The binder in this study covered a mixed surface on a bacterial FAS1-like dehydratase domain-containing protein: the exposed edge of a β-strand, a neighbouring patch of helices, and loops bearing charged side chains.

Target sequence: MDELTFSEEVKGKWGEWIEEDFCSKDVERFLLAIREENIDEYIKNKIIPPTFFTCFRKGRPDHGVKGFRTFLHAEQEYEFFSFPDYGERIRYRTRVADIYEKVSKRTGRKMVFVVFETEYYSVRDGRLLCIAKATLVFM

The starting design was a 66-residue minibinder: GKSLIVIFPRPKKESEDSHIKLFDRALKELARANGYKFVRVEPGTKITFNLTIDEKGDDVIEVTVD

Here is the predicted structure of the unmutated complex.
Amino acid sequence: MDELTFSEEVKGKWGEWIEEDFCSKDVERFLLAIREENIDEYIKNKIIPPTFFTCFRKGRPDHGVKGFRTFLHAEQEYEFFSFPDYGERIRYRTRVADIYEKVSKRTGRKMVFVVFETEYYSVRDGRLLCIAKATLVFM
Amino acid sequence: GKSLIVIFPRPKKESEDSHIKLFDRALKELARANGYKFVRVEPGTKITFNLTIDEKGDDVIEVTVD
């Protein structure tokens, strides 16, 4: 008997700061993983694919949801302020920005929503790069 | 803002990584519909992806760029 449970105590608490760099090979690997057909154009022009920020996922705090069988990535939001250069060192941190439950109108099943918010900055000059929000729905 | 709804067969593997692949495919379709060959966004842009499951079990993705 697995009951879907959560606590609001996780809400708002930032995880640790993480610093990482990346190179063109990291971007290429990401583009391959998402099955991009124009990889050479991205690499040649040093274009950062907008969803590449999602590769930086270390340090996520534990969301604490228990008793779920599966989850869905129901929403992803990016707000872009700048893009890193290839090889630039990035620092970021993540929090559970929101956690709440709803009952599905279609199925009557309880669902728990977790919103992870990540802020990404350049180590080089401190500029804000991106604010990303991932909404996972546990059920 | 511009938006598009794209429907994909359910992925074989449920993960954030598999969902991101579908989000990228939907974004590329929106870009092409607006005359772009590659996805480039400018500072100040906001991109939102929403994923739901339809009656057939397919992933329905709405991508919005503001």

Nothing was measured in a laboratory: every structure was predicted, and each effect was judged by computation.

In the starting model, the binder's second strand paired with the target's strand edge through backbone hydrogen bonds to Ala74, Gln76, Tyr78 and Phe80. The binder's first helix lay across target Ile34, Thr51, Thr54 and His73 and formed salt bridges with target Arg57 and Arg60. A binder loop rested on target Glu41, Tyr42, Ile47 and Pro50. Each candidate was made from the best design so far and compared with it.

## Candidate 1: His19Phe

His19Phe was predicted to improve binding. In the binder's first helix, histidine had rested against target Leu72 and His73 and hydrogen-bonded to the His73 backbone. Phenylalanine gave up that bond but kept both neighbours and reached target Phe71, while binder Glu16 gained contact with target Arg57. Broader nonpolar packing probably outweighed the lost bond. The change was carried forward.

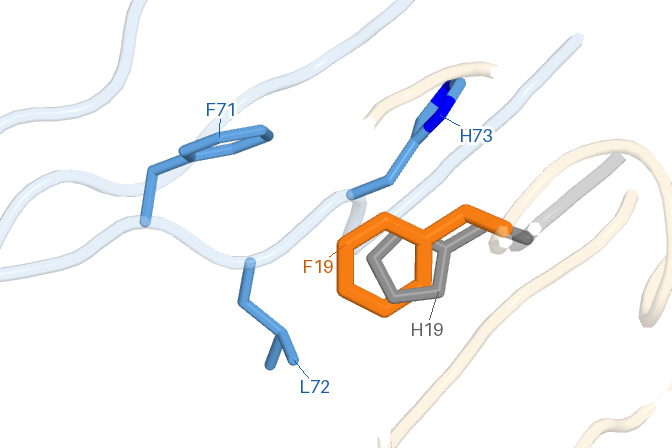
His19Phe beside target Phe71, Leu72 and His73, with the old side chain in gray, the new one in orange and target residues in blue. Here and below, any dashes link polar atoms that lie close in one sampled model; the text follows the consensus of the predictions, so the two can differ.

## Candidate 2: Glu14Pro

Glu14Pro was predicted to be neutral. This binder loop residue only grazed target Phe71, whether as glutamate or proline, so its side chain probably had little to contribute. Binder Ile20 lost contact with target His73 at no evident cost. Glu14 stayed.

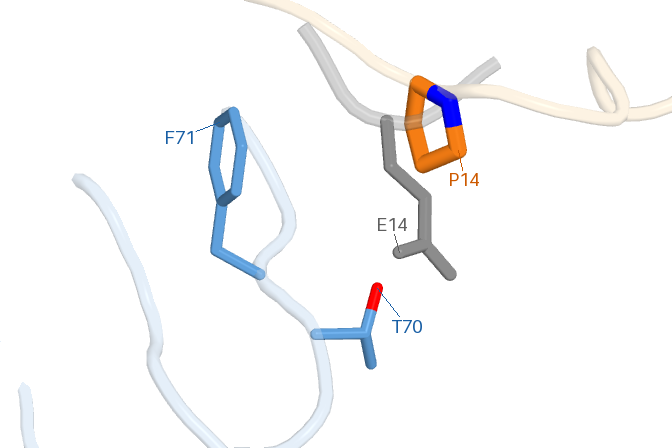
Glu14Pro near target Thr70 and Phe71.

## Candidate 3: Val41Ile

With Val41Ile, predicted affinity held steady. From the binder loop, both side chains sat against target Pro50, Phe80 and Phe83. Isoleucine's extra carbon found no new partner, suggesting that valine already served this hydrophobic patch adequately. The change was not kept.

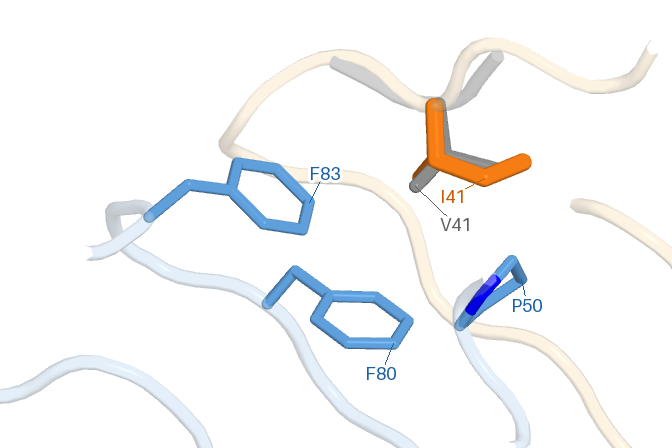
Val41Ile with target Pro50, Phe80 and Phe83.

## Candidate 4: Glu16Gln, Phe23His and Lys37Thr

Together, Glu16Gln, Phe23His and Lys37Thr were predicted to impair binding severely. In the binder helix, Glu16 had touched target Arg57 and Leu136 and formed a salt bridge with Arg60, whereas glutamine made no lasting contact. His23 kept phenylalanine's target partners, His73 and Gln76, with a smaller, more polar ring. In the loop, Thr37 preserved a backbone hydrogen bond to target Asn38 but lost lysine's salt bridge to target Glu41.

Binder Phe19, Ile47 and Phe49 also lost some packing, although Lys28 gained contacts. Lost charge pairs and looser packing may both have mattered, but no single change could be blamed. All three were dropped.

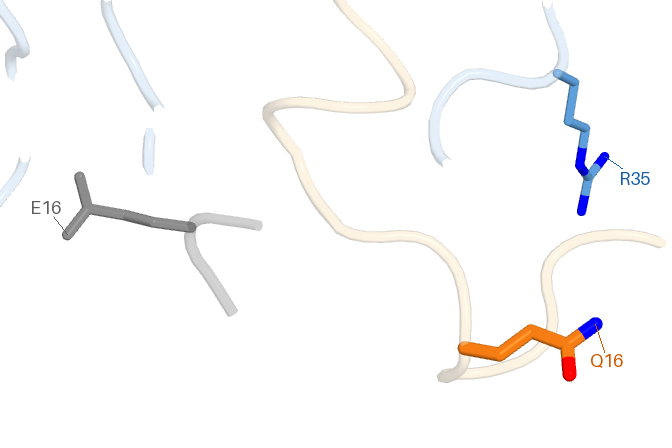
Glu16Gln, with the old binder laid onto the new pose and target Arg35 drawn.

## Candidate 5: Ile47Leu

The calculation neither favored nor disfavored Ile47Leu. In the binder's second strand, leucine preserved the backbone pairing with target Tyr78 and the contacts with Pro50 and Phe80, and added packing against Tyr78. Elsewhere, binder Lys28 lost its salt bridge to target Glu36, and binder Thr48 parted from target Glu75. The gain and losses may have cancelled. Ile47 remained.

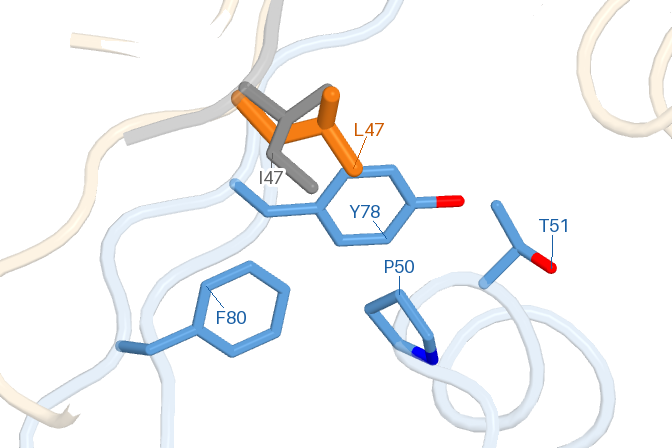
Ile47Leu among target Pro50, Thr51, Tyr78 and Phe80.

## Candidate 6: Phe49Tyr

Phe49Tyr made predicted affinity fall sharply. From the binder's second strand, phenylalanine had nestled against target Thr51, Gln76 and Tyr78. Tyrosine retained the last two and the backbone bond to Gln76, but lost Thr51. Binder Glu16, Lys28 and Ile53 each lost a contact too, though Lys28 found another. The site may have lacked room or a hydrogen-bond partner for the added hydroxyl. The change was rejected.

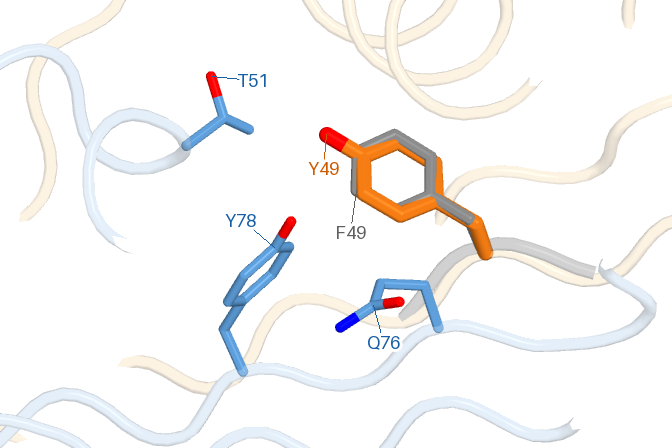
Phe49Tyr with target Thr51, Gln76 and Tyr78.

## Candidate 7: Leu51Glu

Leu51Glu was expected to hurt binding greatly. Leucine, further along the same binder strand, had lain against target Ala74 and paired with its backbone. The variant could not be placed on the target with confidence, so its contacts were unknown. One plausible reason was the cost of drawing a charged group out of water into a nonpolar spot. Leu51 was retained.

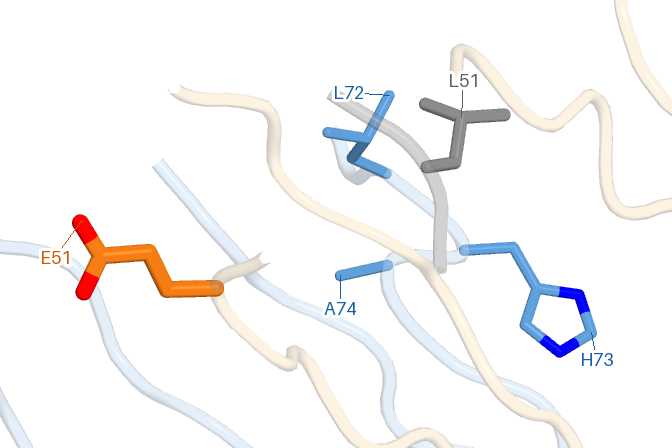
Leu51Glu, with the variant laid onto the earlier design's pose beside target Leu72, His73 and Ala74.

## Candidate 8: Phe19His, Phe38Val and Glu55Pro

The combination of Phe19His, Phe38Val and Glu55Pro left predicted affinity about where it was. Binder His19 regained its hydrogen bond to the target His73 backbone and let go of Phe71. In the binder loop, Val38 still touched target Glu41 and Tyr42 but no longer reached target Ile47. Binder position 55 had no stable contact in either form.

Since this candidate undid a previously favored change, the other two may have compensated, although the contacts did not show how. None was adopted.

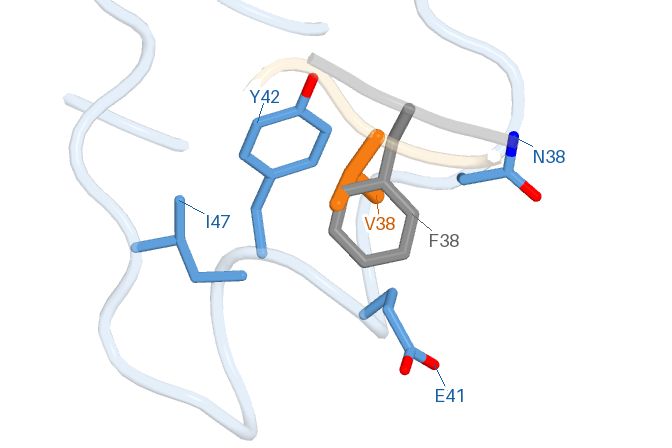
Phe38Val near target Asn38, Glu41, Tyr42 and Ile47.

## Candidate 9: Phe49Val

Phe49Val was strongly disfavored by the calculation. Valine suits β-strands, and it maintained the backbone bond to target Gln76, but the packing against target Thr51, Gln76 and Tyr78 disappeared. Binder Phe19, Ile20 and Ile53 also shed contacts. Backbone pairing apparently could not make up for the space the ring had left. Phe49 stayed.

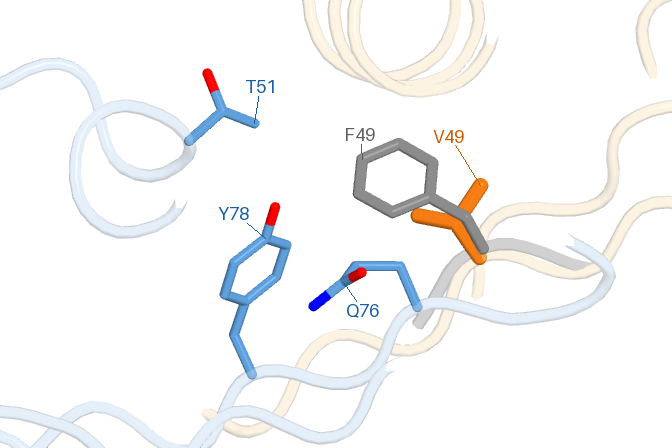
Phe49Val beside target Thr51, Gln76 and Tyr78.

## Candidate 10: Asp17Glu, Phe23Tyr and Ile53Val

Asp17Glu, Phe23Tyr and Ile53Val were jointly predicted to be highly deleterious. Although each was chemically conservative, the binder settled into a different pose. Its residue 17 lost the salt bridge to target Arg57. Its residue 23 left target His73 and Gln76 for the patch around Pro50, Phe80 and Phe83, hydrogen-bonding to the target Ile48 backbone. Its residue 53 moved from target Leu72 to Arg106.

These contacts reflected a relocated binder and did not reveal which change had moved it. The set was discarded.

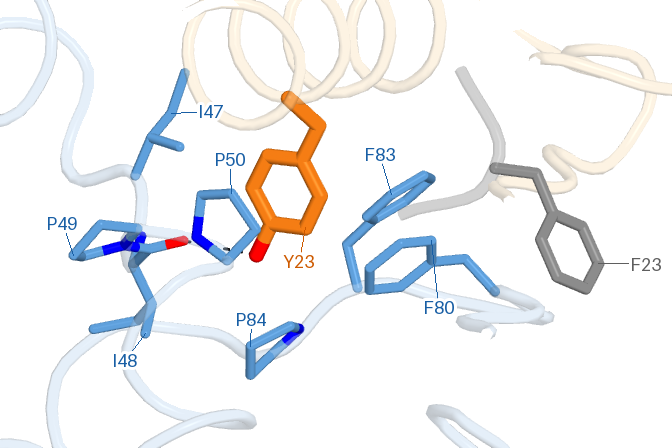
Phe23Tyr, with the old binder laid onto the new pose near target Ile47, Ile48, Pro49, Pro50, Phe80 and Phe83.

## Candidate 11: Glu16Arg

Glu16Arg was expected neither to help nor to hurt. Reversing this charge on the binder helix removed the salt bridge to target Arg60 and the packing against Arg57 and Leu136, leaving only a glancing touch on target Leu72. Binder Asp17 also lost its salt bridge to target Arg57.

The contacts did not explain this tolerance, though salt bridges exposed to water often contribute little net energy. The result also cautioned against blaming candidate 4 on Glu16Gln alone. Glu16 was kept.

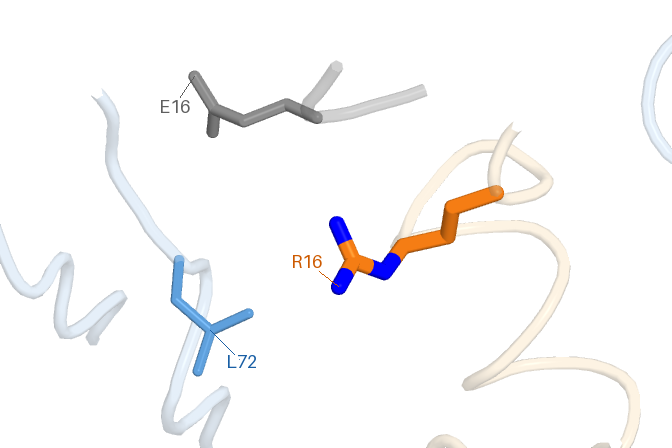
Glu16Arg near target Leu72, with the old binder laid onto the new pose.

## Candidate 12: Asp24Arg, Phe38Trp and Leu51Gln

With Asp24Arg, Phe38Trp and Leu51Gln, predicted affinity fell steeply. In the binder helix, Arg24 touched target Phe30, Ile34 and Thr51 but lacked aspartate's hydrogen bond to Thr51. Trp38 kept the loop's contacts with target Glu41, Tyr42 and Ile47. Gln51 remained paired with target Ala74 and reached Leu72, which binder Ile53 no longer touched.

The contacts alone hardly accounted for so large a drop. Placing charged or polar groups against nonpolar surface may have been costly, but the changes were not tested separately. None went forward.

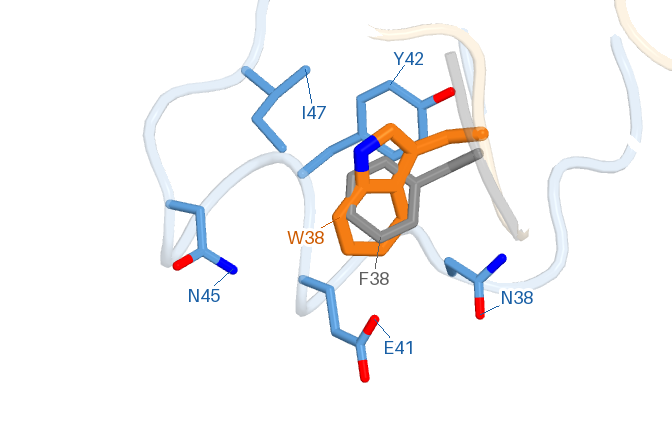
Phe38Trp among target Asn38, Glu41, Tyr42, Asn45 and Ile47.

## Candidate 13: Asp24Gln

Asp24Gln was predicted to be beneficial. Aspartate had touched target Ile34 and hydrogen-bonded to Thr51. Glutamine preserved both interactions, added a hydrogen bond to the Thr51 backbone, and fitted against target Phe30, Pro49 and Thr51. Nearby, binder Ile20 reached target Thr51 and binder Arg25 reached target Ile34, while a few other contacts came and went.

A longer, uncharged side chain probably suited this largely nonpolar site, and its amide could both donate and accept hydrogen bonds. Gln24 joined Phe19 in the best design so far.

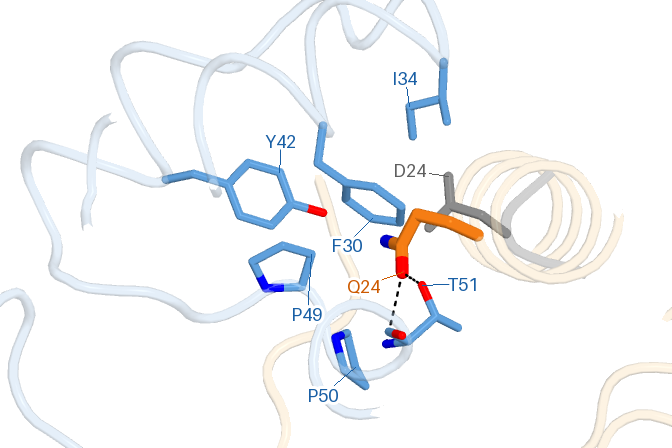
Asp24Gln with target Phe30, Ile34, Tyr42, Pro49, Pro50 and Thr51.

## Candidate 14: Phe49Thr

Phe49Thr was predicted to impair binding greatly. Threonine stayed paired with and packed against target Gln76, but fell short of Thr51 and Tyr78. In the binder helix, Phe19 and Phe23 lost contacts while Glu16 and Ile20 gained some. Like tyrosine and valine, threonine lost target Thr51, suggesting that phenylalanine's particular shape and nonpolar character mattered here. The change was set aside.

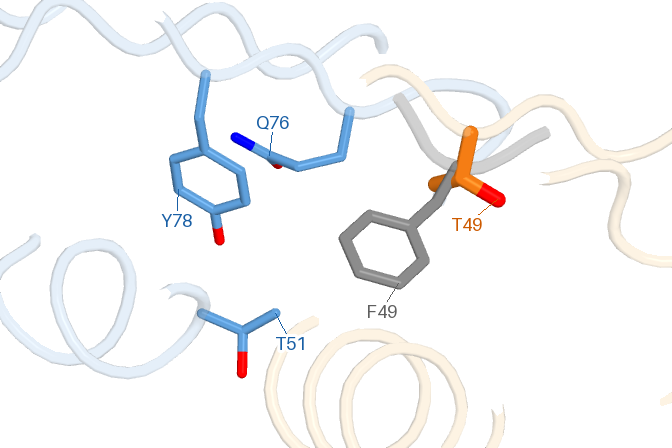
Phe49Thr next to target Thr51, Gln76 and Tyr78.

## Candidate 15: Glu14Thr, Glu16Tyr and Gln24Phe

As a group, Glu14Thr, Glu16Tyr and Gln24Phe were heavily disfavored by the calculation. Binder residue 14 remained at the fringe of the interface. Tyr16 traded salt bridges with target Arg57 and Arg60 for a hydrogen bond to Arg60 and packing that extended to Thr54 and His73. Phe24 touched target Leu31, Ile34 and Pro49 but lost Phe30 and the hydrogen bonds to Thr51.

Because binder positions 14 and 16 had tolerated other substitutions, Gln24Phe was the likeliest cause, though it was not isolated. All three were dropped.

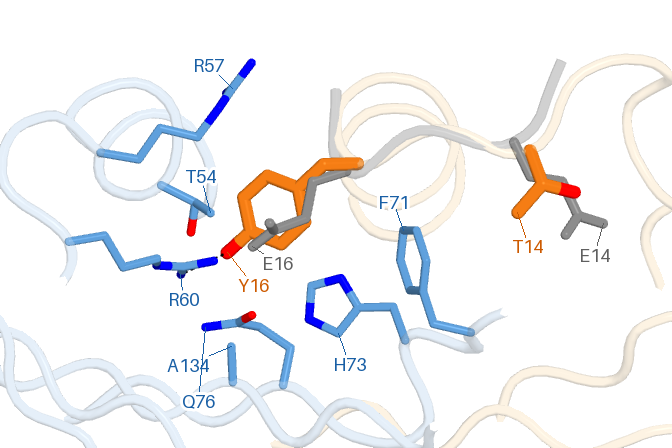
Glu16Tyr and Glu14Thr with target Thr54, Arg57, Arg60, Phe71, His73, Gln76 and Ala134.

## Candidate 16: Tyr36Glu, Phe38Val and Asp59Tyr

With Tyr36Glu, Phe38Val and Asp59Tyr, predicted affinity rose. Binder loop position 36 made no lasting contact before or after. Val38 again kept target Glu41 and Tyr42 while giving up target Ile47. In the binder's third strand, Tyr59 reached target Leu72, where aspartate had made no stable contact. A few interactions lapsed, including that of binder Leu51 with the same leucine.

The new aromatic contact offered a plausible explanation, but the credit belonged to the set. All three changes were carried forward.

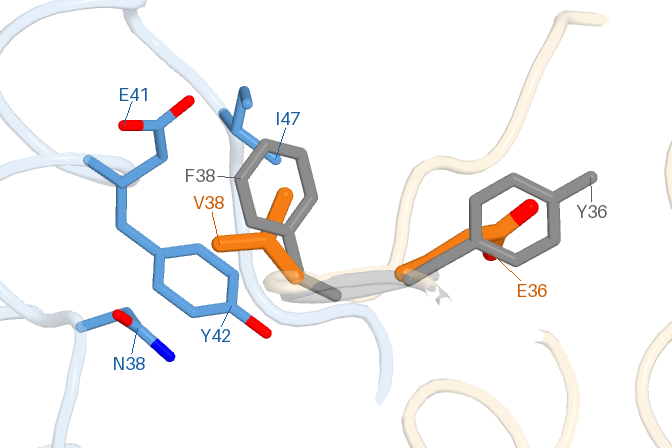
Phe38Val and Tyr36Glu near target Asn38, Glu41, Tyr42 and Ile47.

## The resulting design

Candidate 16 was the best design overall: GKSLIVIFPRPKKESEDSFIKLFQRALKELARANGEKVVRVEPGTKITFNLTIDEKGDYVIEVTVD

It carried His19Phe, Asp24Gln, Tyr36Glu, Phe38Val and Asp59Tyr. Its predicted binding was far better than that of the starting design, and its interface was modelled with confidence.

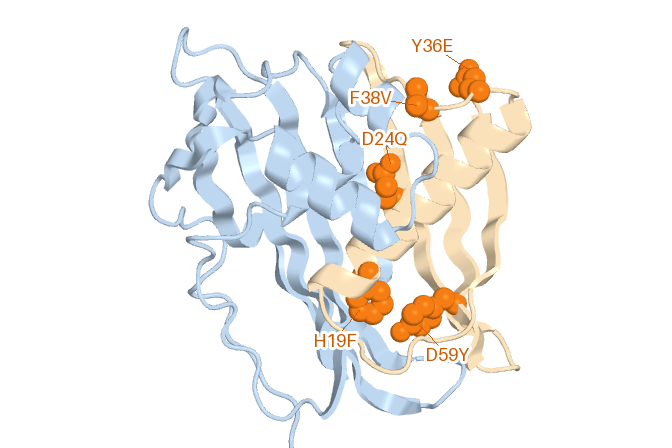
The whole final complex, with the target in pale blue, the binder in pale orange and the side chains that differ from the start as orange spheres.

## What this target wants from a binder

The predictions favored a binder strand paired with the target's edge from Ala74 to Phe80 and supported by nonpolar side chains. The clearest preference was phenylalanine at binder position 49, where tyrosine, valine and threonine each carried a large predicted penalty. Leucine was much preferred to glutamate at binder position 51. Near target Pro50 and Phe80 there was some latitude: valine or isoleucine served at binder position 41, and isoleucine or leucine at 47.

On the binder helix, the predictions favored phenylalanine at 19, against target Phe71 to His73, and glutamine at 24, which combined packing with hydrogen bonds to target Thr51. Binder Tyr59, Val38 and Glu36 were favored only as a group, and the case for keeping Phe23 likewise rested on combined changes. Binder positions 14 and 16 each tolerated a drastic substitution.

The calculations argued against shrinking or hydroxylating the binder's ring at 49 and against a negative charge at 51. Less certainly, they also argued against polar rings at 23 and bulky side chains at 24 that gave up hydrogen bonding to target Thr51.